Q: What are the two sequences?

A: The target is a RES domain-containing protein from Owenweeksia hongkongensis: MKLYRITHPNHAYDISGMGAKLYGGRWNSEGKAVVYTASTISLAMLETMTHTDVEWLRKPFSLNILSIPDHLHIQKLTEDKLTSDWRNFPYSPSTVEYGDNWIDNRLTAILQVPSAVNSFESNFLLNPLHPDFYQIKVEEVKEIKFDLRLVL

The starting design is a 92-residue minibinder: MSEEEEMISLLREFLRQRGLSDLLDEAREVVRRHFERGQKKSAILTARRVLREYHGVDIPLEEMFEFLRQKGFDHVAEEVEEAAEYRAERAI

A model of the two together, with the target as the first chain:
């Protein structure tokens, strides 16, 4: 299976979870390393566009393509386990606390979560501290640019 | 002065200079909640995003960086710039 992660070029190949550890996110508190990925390249682009300033989107990014072995267990979180405010910004405690618990208890290497941006697709969280994480590889990195009509 | 109080003081002055003092209470509450939850490094960027999304106030990051440096808070400006650089990869 392939998963997709868009980063600043300076962070190409980095799956340490350092950005989430330093600054938190929808699914984690500061201090917890976790890798955020999307199920498709288009979803990764949509997620980036919703959270990145327009002037930054005019510059190239790095598309990281990850390979996931088929034998790795994927835990799935469905929306019915979350409070109705889970899509909000600032982030709901419901999603942050769930992610923190999954990270801390090393339940699985991979957690499938709903996308706040596209309800028909999923995002995938990867726990770099899980014993099975070493099997996940950055297969390829490519330059990716947003179409200028999307960032006007 | 605590880090939280320092950040709120910077926000107050920044908003005042731009005629946006009426938004201070909301921005302060965002920062306070972030510090309470241990998310202090992203607090000012979150406050900025709340102003944009809910009030239509777009504060360019470069203006925020220049303000912080002019007030002698280069270390805060560096943290904010680094956090913005990481936003693409943790934006889900």
């Amino acid at each position: 299976m392939k998963l997709y992660r868009i980063t600043h070029p300076n962070h190409a190949y980095d799956i340490s979870g350092m950005g989430a550890k330093l600054y938190g996110g929808r699914w984690n508190s500061e201090g917890k390393a976790v890798v955020y990925t999307a199920s498709t390249i288009s979803l990764a682009m949509l997620e980036t566009m919703t959270h990145t300033d327009v002037e930054w989107l005019r510059k190239p990014f790095s598309l990281n393509i990850l390979s996931i072995p088929d034998h790795l267990h994927i835990q799935k979180l469905t929306e019915d386990k979350l409070t109705s405010d889970w899509r909000n910004f600032p982030y709901s405690p419901s999603t942050v606390e769930y992610g923190d618990n999954w990270i801390d208890n090393r339940l699985t290497a991979i957690l499938q979560v709903p996308s706040a941006v596209n309800s028909f697709e999923s995002n995938f969280l990867l726990n770099p501290l899980h014993p099975d994480f070493y099997q996940i590889k950055v297969e390829e990195v490519k330059e990716i640019k947003f179409d200028l009509r999307l960032v006007l | 002065m605590s880090e939280e109080e320092e950040m709120i003081s910077l926000l107050r002055e920044f908003l005042r200079q731009r005629g946006l003092s009426d938004l201070l209470d909301e921005a302060r509450e965002v920062v306070r909640r972030h510090f309470e939850r241990g998310q202090k490094k992203s607090a000012i960027l979150t406050a900025r995003r709340v102003l944009r999304e809910y009030h239509g106030v777009d504060i360019p990051l470069e203006e925020m960086f220049e303000f912080l440096r002019q007030k002698g808070f280069d270390h805060v400006a560096e943290e904010v710039e680094e956090a913005a650089e990481y936003r693409a990869e943790r934006a889900i």

Q: Where does the binder sit?

A: Mainly its third and fifth helices and its tail meet the target. The site includes the target's aromatic Tyr23, Tyr36, Trp56 and Phe89, charged Arg5, Glu30, Asp53 and Glu55, and a loop around Gly24. All structures and binding outcomes here are computed, and none is measured.

Q: For the first trial, would ordering K41Y with A88H give me a better binder?

A: No, a worse one is predicted. In helix 3, the binder's Lys41 lies against target Tyr23 and Glu30 and hydrogen-bonds to Glu30 through its backbone; tyrosine keeps none of this. In helix 5, histidine reaches beyond alanine's partner, target Phe61, to Thr7, His8, Thr52 and Trp56. Losing the Glu30 link may outweigh that gain, though neither swap is isolated.

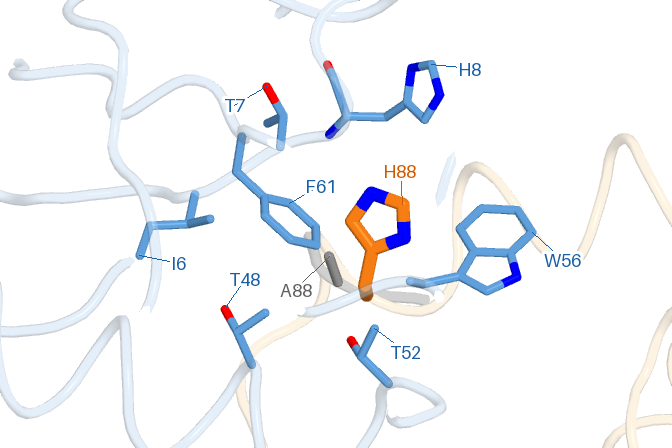
A88H near target Thr7, His8 and Phe61, with the old side chain gray, the new one orange and target residues blue. In every panel, a dashed line is a polar contact in that particular model; a bond that most other predictions lack is treated as absent in the text.

Q: Are H34F, L61A and I92L likely to reinforce the interaction?

A: No, they likely undermine it. Phenylalanine in helix 2 sits closer to target Pro90, and the terminal leucine adds contact with target Thr37 and Glu47. But shortening the binder's Leu61 in helix 4 gives up its packing against target Asp53 and Trp56, a plausible cost.

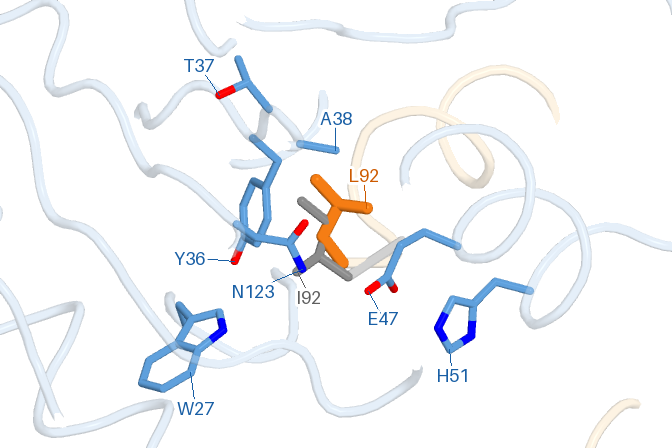
I92L near target Tyr36, Thr37, Glu47 and Asn123.

Q: How do E79Y, Y86F and A88L alter recognition of the target?

A: Predicted recognition is about unchanged. All are in helix 5. Tyr79 gains a backbone hydrogen bond to target Tyr23, Phe86 trades that tyrosine for target Met18, and Leu88 adds target Thr7, His8 and Thr52. The binder's Leu61 and Glu85 lose contacts, so gains and losses may cancel.

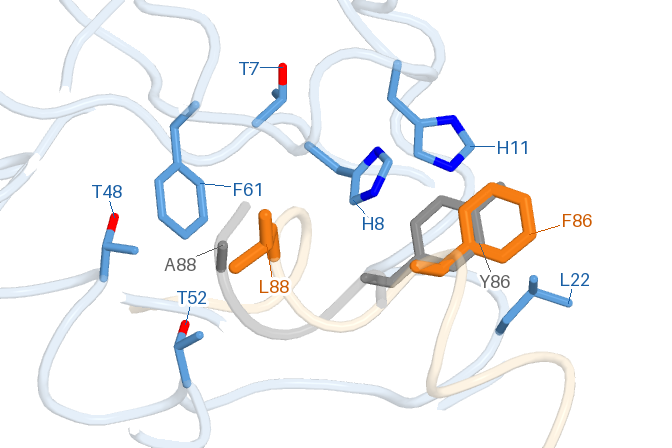
Y86F and A88L near target His8, His11, Leu22 and Phe61.

Q: Is binding impaired by S42R with A88S?

A: Yes, in the prediction. The binder's Ser42 in helix 3 has a backbone hydrogen bond to target Glu30, which arginine gives up while settling against target Tyr23 and Tyr91. Ser88 keeps target Phe61 and adds Thr48. The lost bond is again a possible cause.

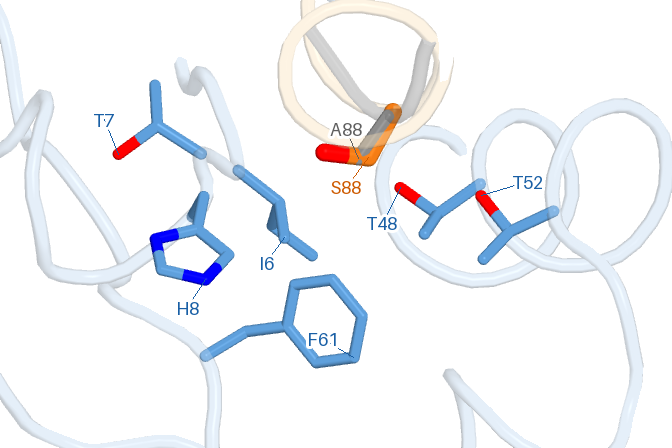
A88S near target Thr48 and Phe61.

Q: Estimate whether R37G, E53L and I92A improve, impair or maintain binding.

A: They likely improve it, and this becomes the running best. Gly37 surrenders arginine's hydrogen bond to target Tyr91, but the adjoining binder loop gains bonds: Gly38 to the backbone of target Glu30, and Gln39 to those of Gly25 and Asn28. Glycine's flexibility may let the loop settle. In helix 3, Leu53 gives target Phe89 a nonpolar partner where glutamate only grazed it. The terminal Ala92 keeps its backbone bond to target Arg26 and adds one to Glu47. The credit cannot be divided.

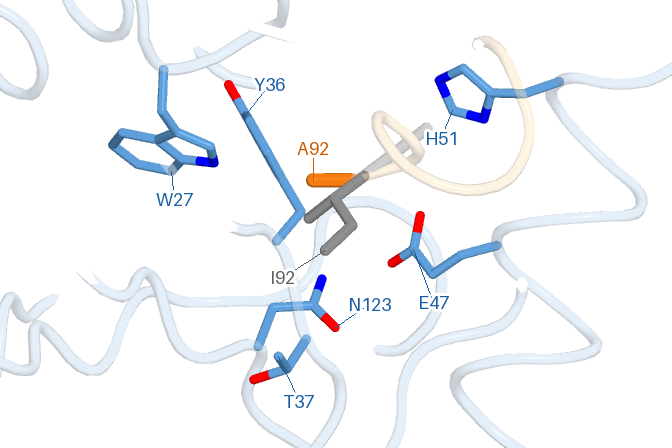
I92A near target Tyr36, Glu47 and Asn123.

Q: With those carried forward, would Y54K give me a better binder?

A: No, it is predicted to be worse. The binder's Tyr54 in helix 3 hydrogen-bonds to the backbone of target Phe89, whereas lysine finds no lasting partner. Binder Arg49 also leaves target His51. The rigid ring probably places its hydroxyl in a way a flexible amine cannot match.

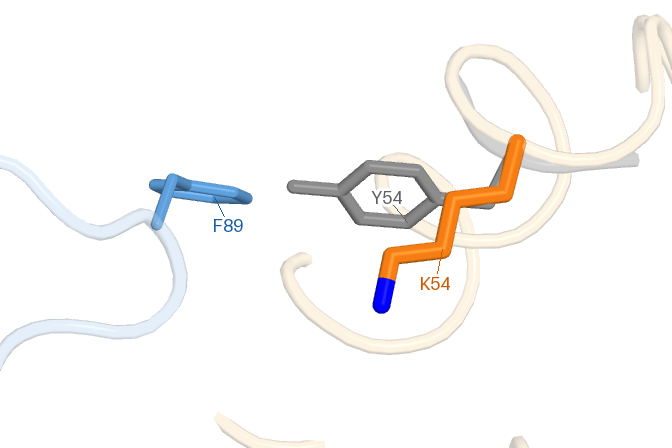
Y54K beside target Phe89.

Q: Should E79L, A83F and A92R reinforce the interaction?

A: No, they likely undermine it severely. Leu79 loses a backbone bond to target Tyr23 while Phe83 gains one. Arg92 still touches target Tyr36 but loses alanine's backbone bonds to Arg26 and Glu47, and the binder's loop releases target Glu30 and Gly25. The added bulk may displace both tail and loop.

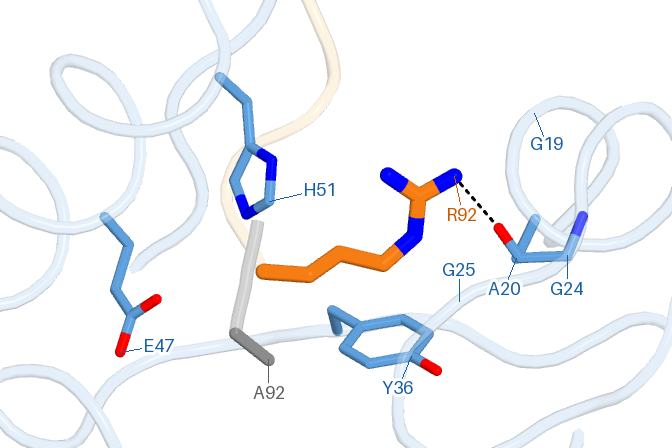
A92R near target Tyr36, Glu47 and His51.

Q: What does R90A do to recognition?

A: It worsens in the prediction. In the binder's tail, Arg90 rests against target Tyr23 and hydrogen-bonds to the backbone of Gly24. Alanine is too short for either, and its neighbours lose contacts with target Ile6 and His51. The arginine appears to hold the tail in place.

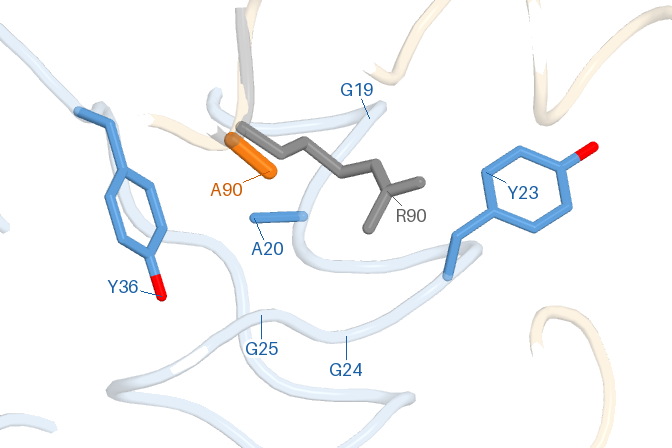
R90A near target Tyr23, Gly24 and Tyr36.

Q: Do T46A and D58Y impair binding?

A: Not at all; predicted binding is enhanced, making this the running best. In helix 3, Ala46 keeps threonine's contact with target Phe89 but drops Pro90. In the following loop, Asp58 has no stable partner, while tyrosine hydrogen-bonds to target Glu55. Replacing a negative charge with a longer hydrogen-bond donor should suit this acidic patch, though the swaps are not tested separately.

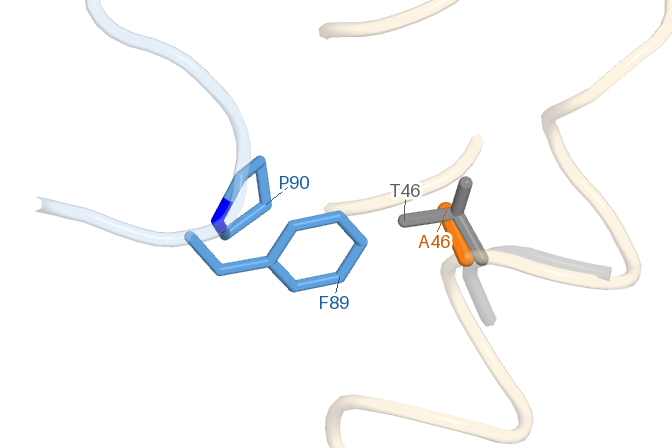
T46A beside target Phe89 and Pro90.

Q: Building on that, what is your estimate for E79Y alone?

A: It likely maintains binding, and the running best stays. Glutamate and tyrosine at this helix 5 position both merely brush target Tyr23, so the ring adds little.

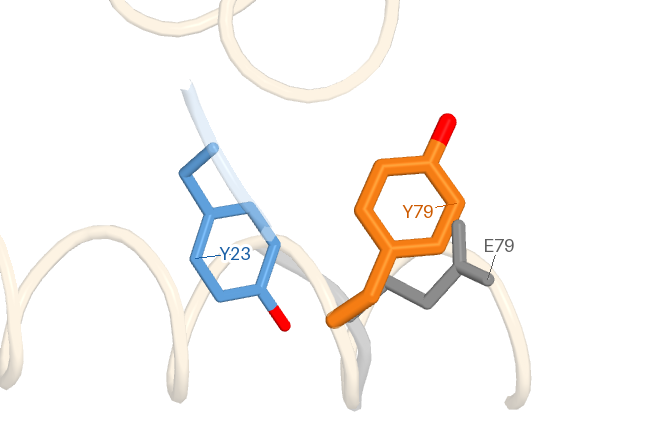
E79Y beside target Tyr23.

Q: Would ordering V30L, K40W and K41N get me a better binder?

A: No, the prediction is a worse one. Leu30 in helix 2 draws away from target Pro90. Trp40 and Asn41 both lose the lysines' backbone bonds to target Glu30, although Asn41 still touches Tyr23. The preceding binder loop also loses bonds to target Glu30 and Gly25. Removing positive charges near a glutamate may loosen this whole segment.

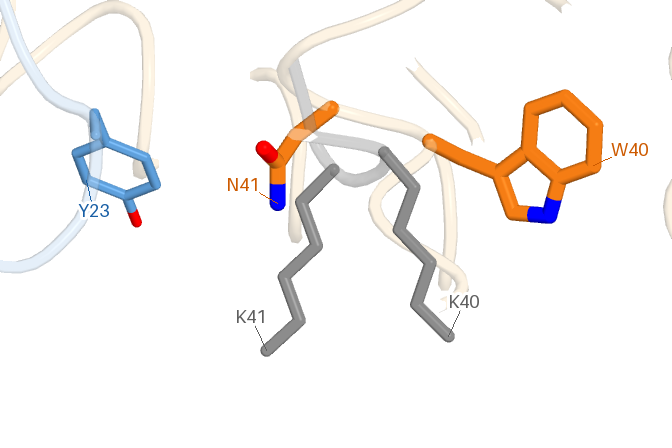
K41N and K40W near target Tyr23, with the old binder laid onto the new pose.

Q: Is E85D likely to reinforce the interaction?

A: No, it likely undermines it. The binder's Glu85 in helix 5 hydrogen-bonds to target His8 and touches His11 and Trp56. Aspartate stays against His8 and Trp56 but loses the bond and His11. The charge is the same, so reach seems to matter.

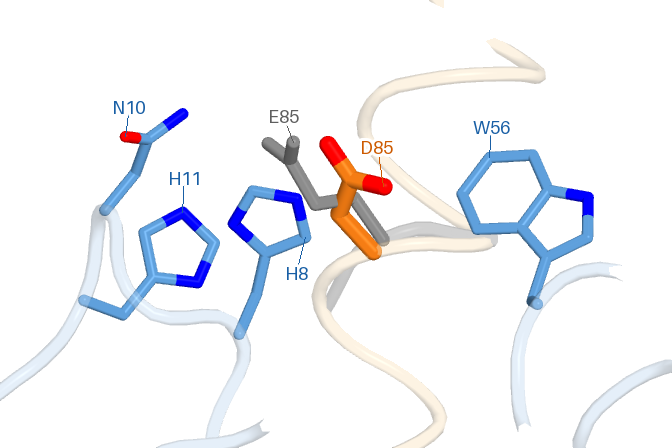
E85D near target His8, His11 and Trp56.

Q: How does K41R change recognition?

A: Predicted recognition improves, and this is the new running best. Arginine keeps lysine's contacts with target Tyr23 and Glu30, including the backbone bond, and extends to Leu22. A long, positive side chain seems to fit here, consistent with tyrosine and asparagine both losing Glu30.

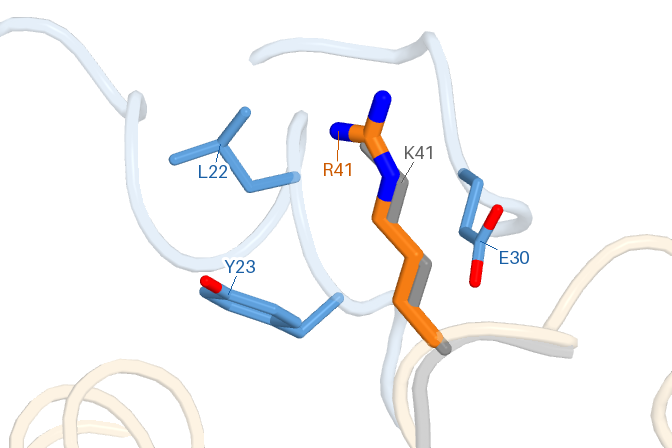
K41R near target Leu22, Tyr23 and Glu30.

Q: With Arg41 kept, is binding impaired by A84R?

A: Yes, it is predicted to be. Both alanine and arginine at this helix 5 position touch target Trp56. With arginine, though, binder Leu61 loses target Asp53 and Trp56, and binder Tyr58 loses its bond to Asp53. The larger side chain probably crowds them out.

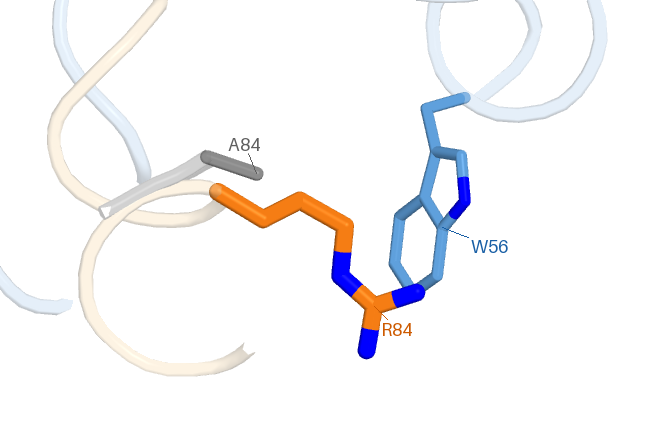
A84R beside target Trp56.

Q: How would you estimate Q39R, R49L and P60A?

A: They likely impair binding greatly. Arg39 keeps the binder loop's bonds to target Gly25 and Asn28, Leu49 touches target Phe89 as arginine does, and position 60 stays out of contact. These local contacts don't explain the size of the drop. Farther off, helix 5 loses backbone bonds to target Thr48 and His51, suggesting a shifted fit.

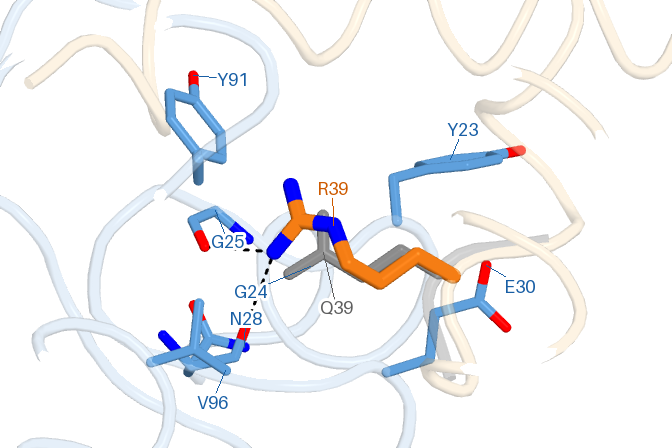
Q39R near target Gly25, Asn28, Glu30 and Tyr91.

Q: Would Q39R with A88P make a better binder?

A: No, a worse one is expected. Here Arg39 touches target Glu30 but loses glutamine's bonds to Gly25 and Asn28, and binder Gly38 loses its bond to Glu30. Pro88 retains alanine's contacts with target Thr48 and Phe61, though proline can strain a helix. Either swap could contribute.

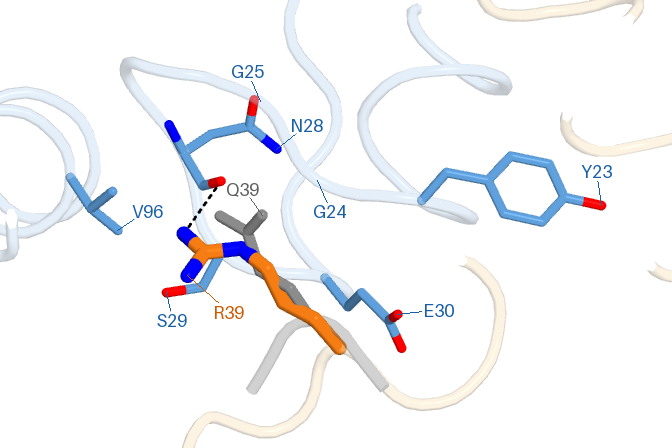
Q39R near target Gly25, Asn28 and Glu30.

Q: Are Q39R, R49L and E82D likely to reinforce the interaction?

A: No, they likely undermine it. Arg39 only skims the target, without glutamine's hydrogen bonds. Leu49 still meets target Phe89, and Asp82 in helix 5 preserves glutamate's bond to target Tyr23. Q39R is a recurring suspect, but it never appears alone.

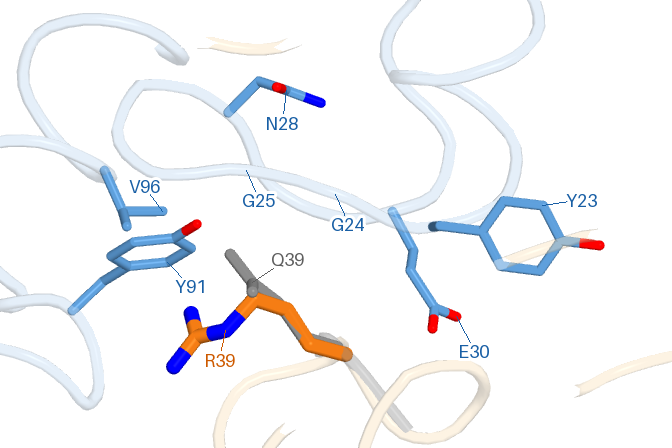
Q39R near target Tyr23, Gly25, Glu30 and Tyr91.

Q: Which design is best overall?

A: The one carrying R37G, K41R, T46A, E53L, D58Y and I92A, with a confidently modelled interface and far better predicted binding than the start: MSEEEEMISLLREFLRQRGLSDLLDEAREVVRRHFEGGQKRSAILAARRVLRLYHGVYIPLEEMFEFLRQKGFDHVAEEVEEAAEYRAERAA

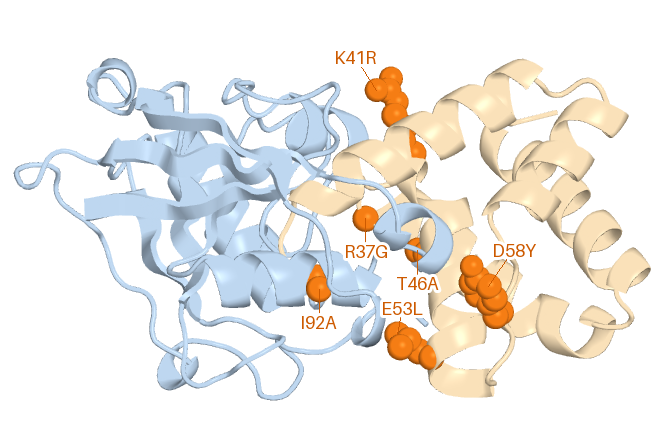
The final complex, with the target pale blue, the binder pale orange and the side chains that differ from the start as orange spheres.

Q: What does this target want from a binder?

A: The predictions favor a binder segment from Gly38 to Arg41 that hydrogen-bonds to target Gly25, Asn28 and Glu30, with glutamine at 39 and arginine at 41. Around target Phe89, they favor nonpolar contact from binder Ala46, Val50 and Leu53, plus Tyr54's hydrogen bond. Target Asp53 and Glu55 suit a donor such as binder Tyr58, while target Trp56 suits Leu61 beside a small Ala84. Helix 5 does best with glutamate's reach at 85, and the tail with arginine at 90 and a small residue at 92.

The single swaps argue against lysine at binder position 54, arginine at 84, aspartate at 85 and alanine at 90. Less certainly, the combined swaps argue against arginine at 39 or 92 and anything that loosens the hold on target Glu30. Extra contacts are a poor guide when they come at the cost of these anchors.